# Side-chain swaps in a minibinder against an Onchocerca BACK domain-containing protein

The target is a BACK domain-containing protein from Onchocerca, possibly one domain of it.

Target sequence: MKTMVLVELASQKTDALIQALIIVGSERSIFGGLMARQKIERIAAAKFQDIVQHKLFGSIPPIIFANIISRCDLHIEKEIDVVDAGIAWICQQEKSLISSALVFSRIRSAFLSRGDRNTIQERFKTLPNGEKARILIKYFIFNLN

Starting binder sequence: MSRDFEFVVFAVIQEIADGKFSDEEVYDEAKVIYEVLDEDTIIDIFRRYSRDPEEFRKALEARRRIYRILRER

All structures and outcomes here come from computer predictions of the interface, and none has been measured.

1. The first design makes the swap F7Q in the binder's first helix, for a predicted gain. Glutamine lies against the target's Y139, as phenylalanine did, and binder V8 picks up a contact with target L97. An aromatic partner for Y139 seems unnecessary here, and an amide may better suit a partly exposed position. This design becomes the template, the best so far, on which new swaps are made and judged.

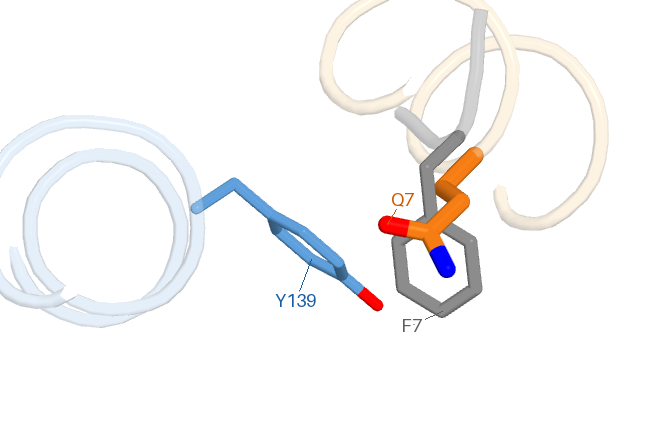
F7Q beside target Y139, with the old side chain gray, the new one orange and the target's residues blue. Each close-up shows one of several predicted models, with close polar atoms joined by dashes; a bond that most other predictions lack is treated as absent in the text.

2. With D18E and V36F, the modelled interaction gets much weaker. Binder position 18 has no lasting contact with either side chain. In the second helix, F36 meets target I63 and L102 as valine did, but its neighbor E35 loses I63, while binder V8 gains target F140. The ring may be too bulky for this site, though the two swaps are not tested separately.

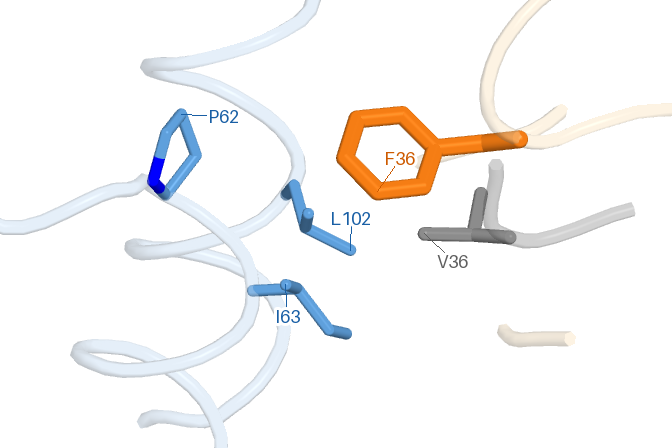
V36F with target P62, I63 and L102.

3. A design carrying E29P and V32M is inferior by the score. In the template, E29 rests against target S96, L97 and I98 and hydrogen-bonds to the backbone of the latter two. Proline cannot make those bonds, and the binder settles in another pose, with P29 against target I98, A101 and L102. Position 32 moves from target I98 to F140, so the loss reflects a rearranged interface.

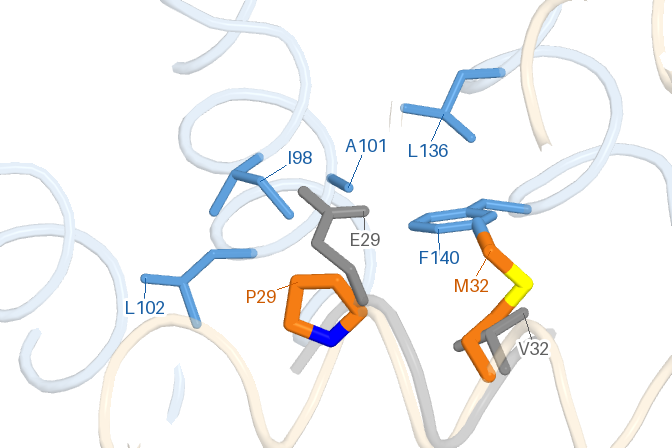
E29P and V32M, with the old binder laid onto the new pose, near target I98, A101, L102, L136 and F140.

4. M1S, at the binder's N-terminus, increases predicted affinity. Methionine made no stable contact, whereas S1 forms a backbone-to-backbone hydrogen bond with target S105, and binder D4 gives up a contact with target Y139. Since the new bond uses no side-chain atoms, serine may simply let the chain end approach more closely. The template now carries F7Q and M1S.

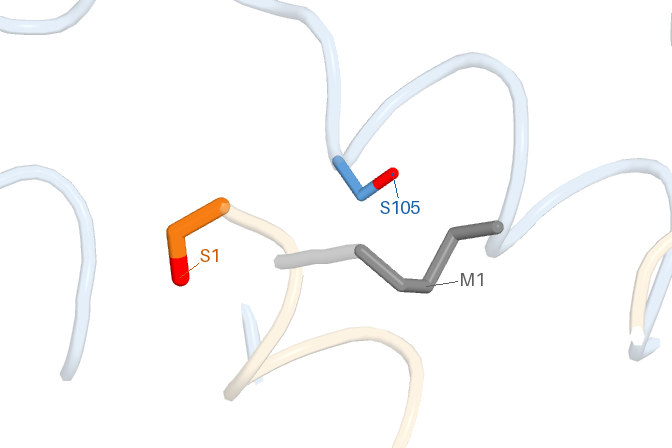
M1S and target S105, with the old binder laid onto the new pose.

5. Combining V12M with D28L brings a large predicted loss. M12 touches target L97 and I98 just as valine did, and L28 loses the aspartate's marginal contact with target S96. These small differences do not explain the result, and either swap could be responsible.

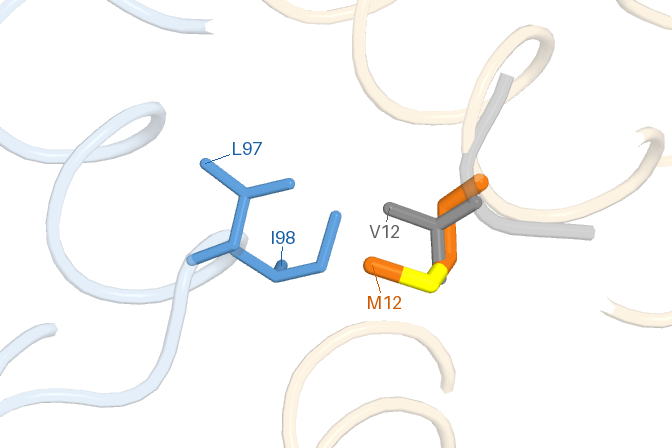
V12M with target L97 and I98.

6. V36K is expected to hurt badly. Valine sits against the target's I63 and L102, which lysine only grazes, and binder E29 loses its packing on target I98. A flexible, charged side chain is probably a poor match for these two hydrocarbon groups. Together with design 2, this suggests a preference for something both compact and nonpolar.

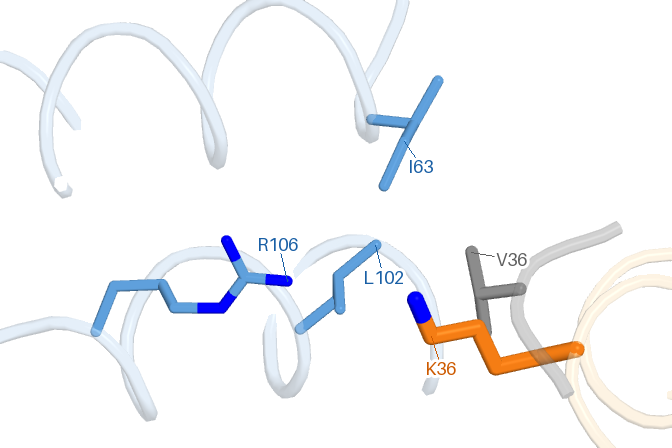
V36K with target I63, L102 and R106.

7. On swapping E29H, predicted affinity decreases sharply. Histidine keeps only the contact with target I98, and both hydrogen bonds to the target backbone vanish. Binder V12 also loses target L97, though D4 regains target Y139. L97 and I98 begin a helix, where backbone NH groups lack partners, so the glutamate's carboxylate plausibly serves as a cap.

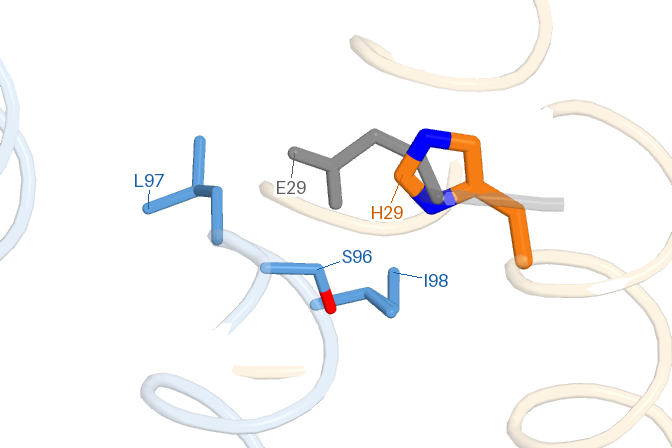
E29H with target S96, L97 and I98.

8. The swap F5E makes the modelled interaction far weaker. In the template, the ring of F5 covers target I98, A101 and L102. With glutamate there is no reliable pose, so new contacts cannot be described. Burying a carboxylate on this nonpolar patch would be costly, which is a likely reason for the loss.

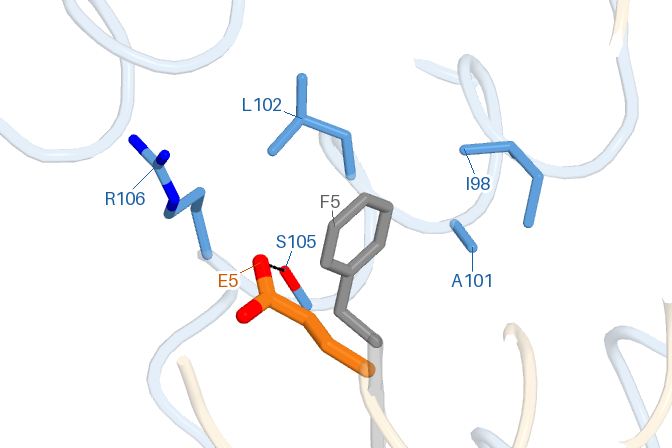
F5E with target I98, A101, L102, S105 and R106.

9. E29K gives a design that is markedly inferior by the score. Like histidine, lysine touches only target I98 and forms neither backbone hydrogen bond. Binder V12 now loses both target L97 and I98, while D4 gains target Y139. An ammonium group donates hydrogen bonds but cannot accept them, so it cannot take over the proposed capping role.

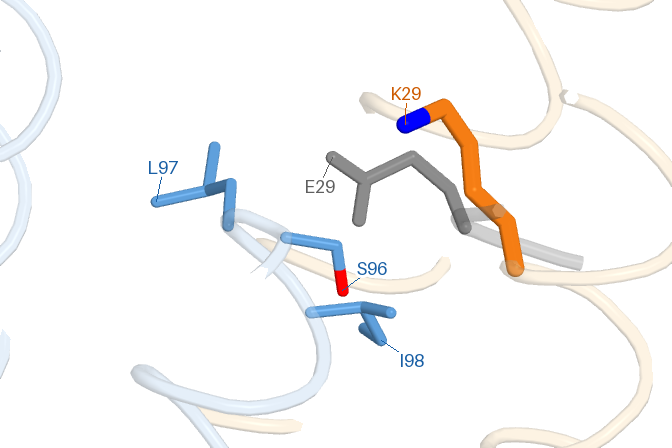
E29K with target S96, L97 and I98.

10. Q7M and V32F together produce a steep predicted loss. M7 keeps the contact with target Y139. Where V32 touched only target I98, phenylalanine also reaches P62, I63, S99 and L102. Wider contact need not mean better fit: the ring may crowd this site, although the methionine could share the blame.

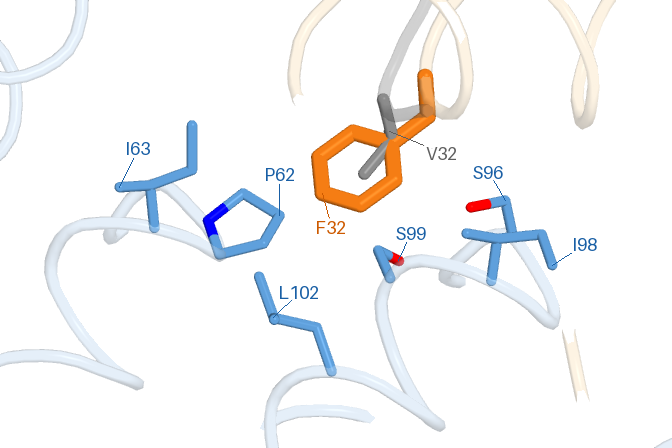
V32F with target P62, I63, S96, I98, S99 and L102.

11. Predicted affinity decreases with Q7Y and V32T. Tyrosine stays against target Y139, and threonine keeps valine's contact with target I98 while adding a hydrogen bond to S99. That bond may not repay the cost of taking a hydroxyl out of water. Alternatively, restoring a ring at position 7 may undo the gain of design 1.

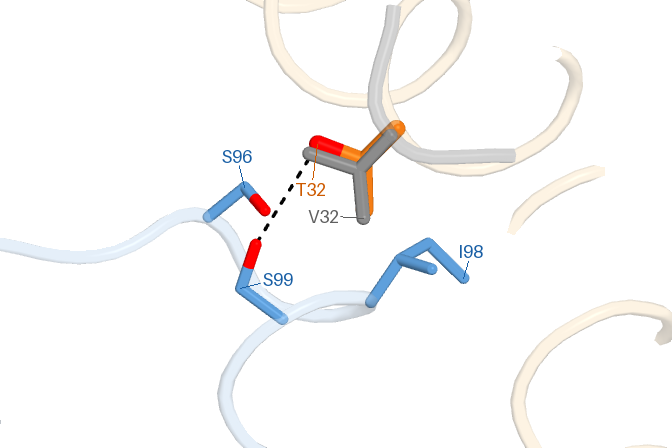
V32T with target S96, I98 and S99.

12. For E29R, the modelled interaction gets much weaker. Arginine touches target S96 and I98 but loses L97 and both backbone hydrogen bonds. The effect spreads along the binder: S1 loses its bond to target S105, and Q7 and V8 leave target Y139, although D4 gains it. Length and polarity appear to be no substitute for a suitable hydrogen-bond acceptor.

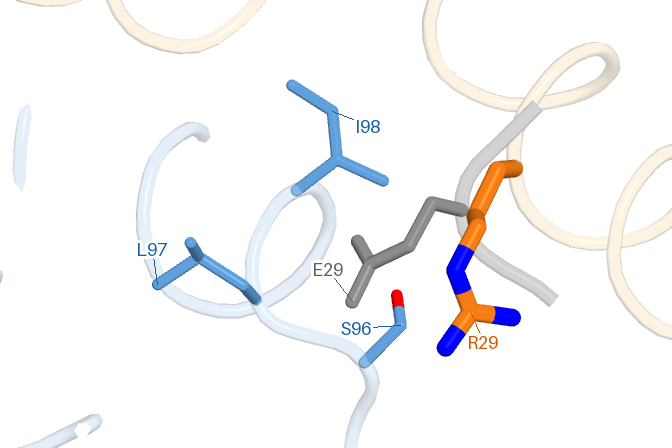
E29R with target S96, L97 and I98.

13. A11G leaves predicted affinity essentially unchanged. Alanine only brushes target Y139, glycine makes no lasting contact, and binder V12 loses target L97. The methyl group seems to contribute little, and the template keeps its alanine.

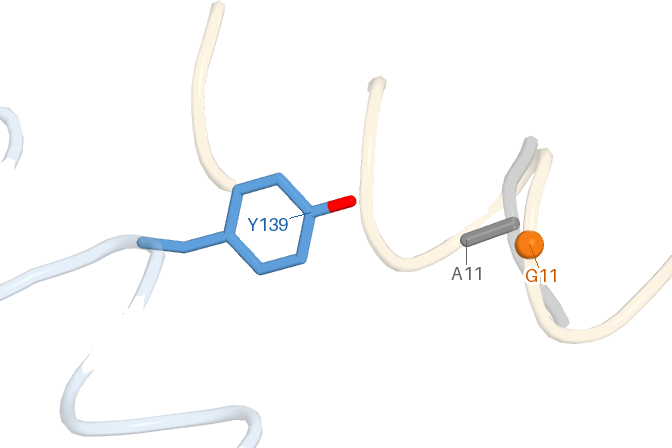
A11G with target Y139.

14. I33Y is expected to hurt considerably. Tyrosine contacts target I98 as isoleucine did, and binder V32 gains target S99. The contacts give no clear reason for the loss, though a large, flat ring may fit less well between the binder's helices and I98.

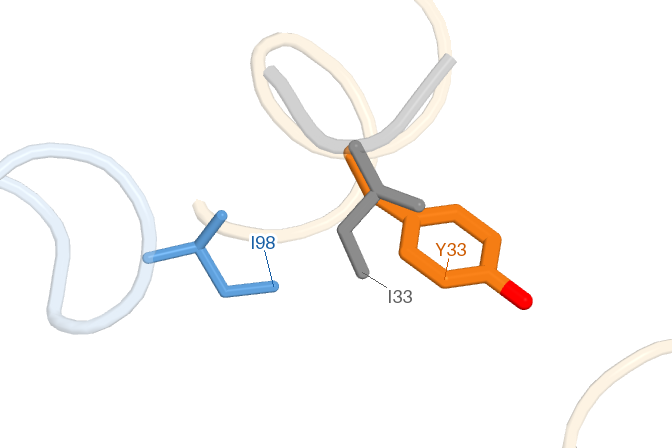
I33Y with target I98.

15. The design with V12I and E29F is far inferior by the score. In the template, both positions meet target L97 and I98, but the new design has no dependable pose. Phenylalanine cannot supply the glutamate's hydrogen bonds, which fits the earlier losses at position 29. The effect of isoleucine alone remains unknown.

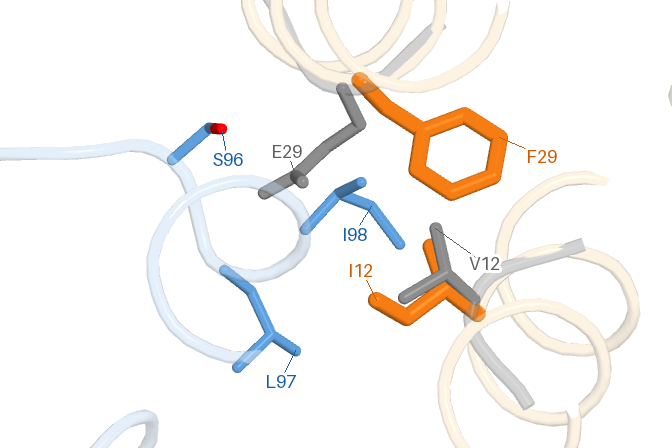
E29F and V12I, with the variant laid onto the earlier design's pose, near target S96, L97 and I98.

16. Swapping in F5M and I33T causes a large predicted loss. Methionine retains target L102 but gives up I98 and A101, and threonine scarcely reaches the I98 that isoleucine rested on. Both swaps uncover the same target side chain, suggesting that its burial matters, but their shares cannot be separated.

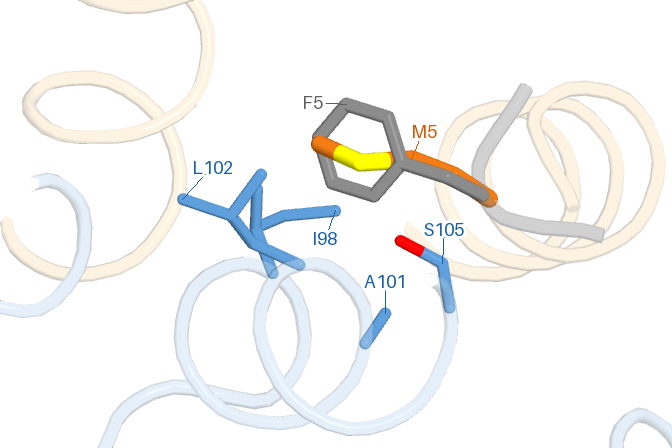
F5M with target I98, A101, L102 and S105.

17. With A11H and D28K, the modelled interaction gets stronger. Histidine lies against target I135 and Y139, where alanine only skimmed Y139. K28, like the aspartate, hardly touches target S96, and binder E35 comes near the like-charged target E27. The added packing is a plausible source of the gain, but the charge reversal at position 28 may also contribute. Both swaps join the template.

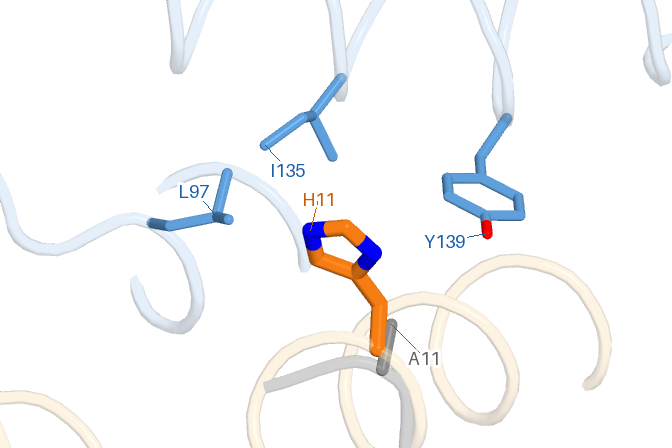
A11H with target L97, I135 and Y139.

18. D4G makes no appreciable difference to predicted affinity. Aspartate rests on target F140, whereas glycine makes only glancing contact with target Y139 and N143. This side chain appears dispensable, and the template stays as it is.

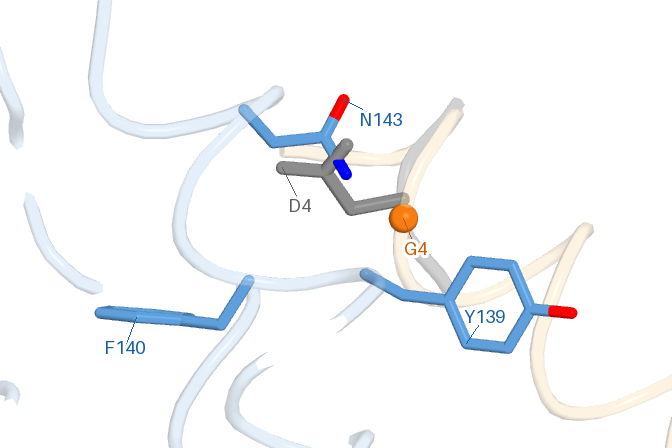
D4G with target Y139, F140 and N143.

The best design overall is design 17, carrying M1S, F7Q, A11H and D28K. It is far superior to the starting binder by the score, and its interface is predicted with confidence.

Final binder sequence: SSRDFEQVVFHVIQEIADGKFSDEEVYKEAKVIYEVLDEDTIIDIFRRYSRDPEEFRKALEARRRIYRILRER

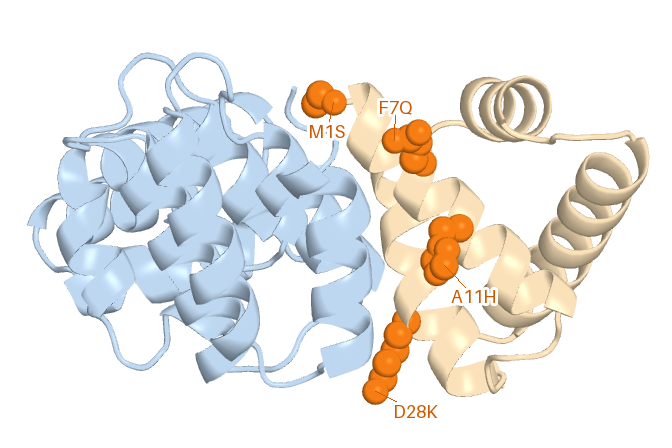
The whole final complex, with the target pale blue, the binder pale orange and the side chains that differ from the start as orange spheres.

The predictions favor a binder that closely covers the target's nonpolar patch of L97, I98, A101, L102 and I63. The binder does this with an aromatic ring at position 5, valines at 8, 9, 12, 32 and 36, and isoleucine at 33. They also strongly favor glutamate at 29, hydrogen-bonded to the target backbone at L97 and I98, since every design that replaces it brings a predicted loss.

At the edges, the models favor serine at binder position 1, by target S105, and glutamine at 7, against target Y139. Histidine at 11, against target I135 and Y139, is favored in combination with lysine at 28, while position 4 tolerates glycine. The swaps to avoid are those that remove the carboxylate at 29, put charge at 5 or 36, or place a bulky ring at 33. Rings at 32 and 36 and methionine at 12 also look unfavorable, although each is seen only alongside another swap.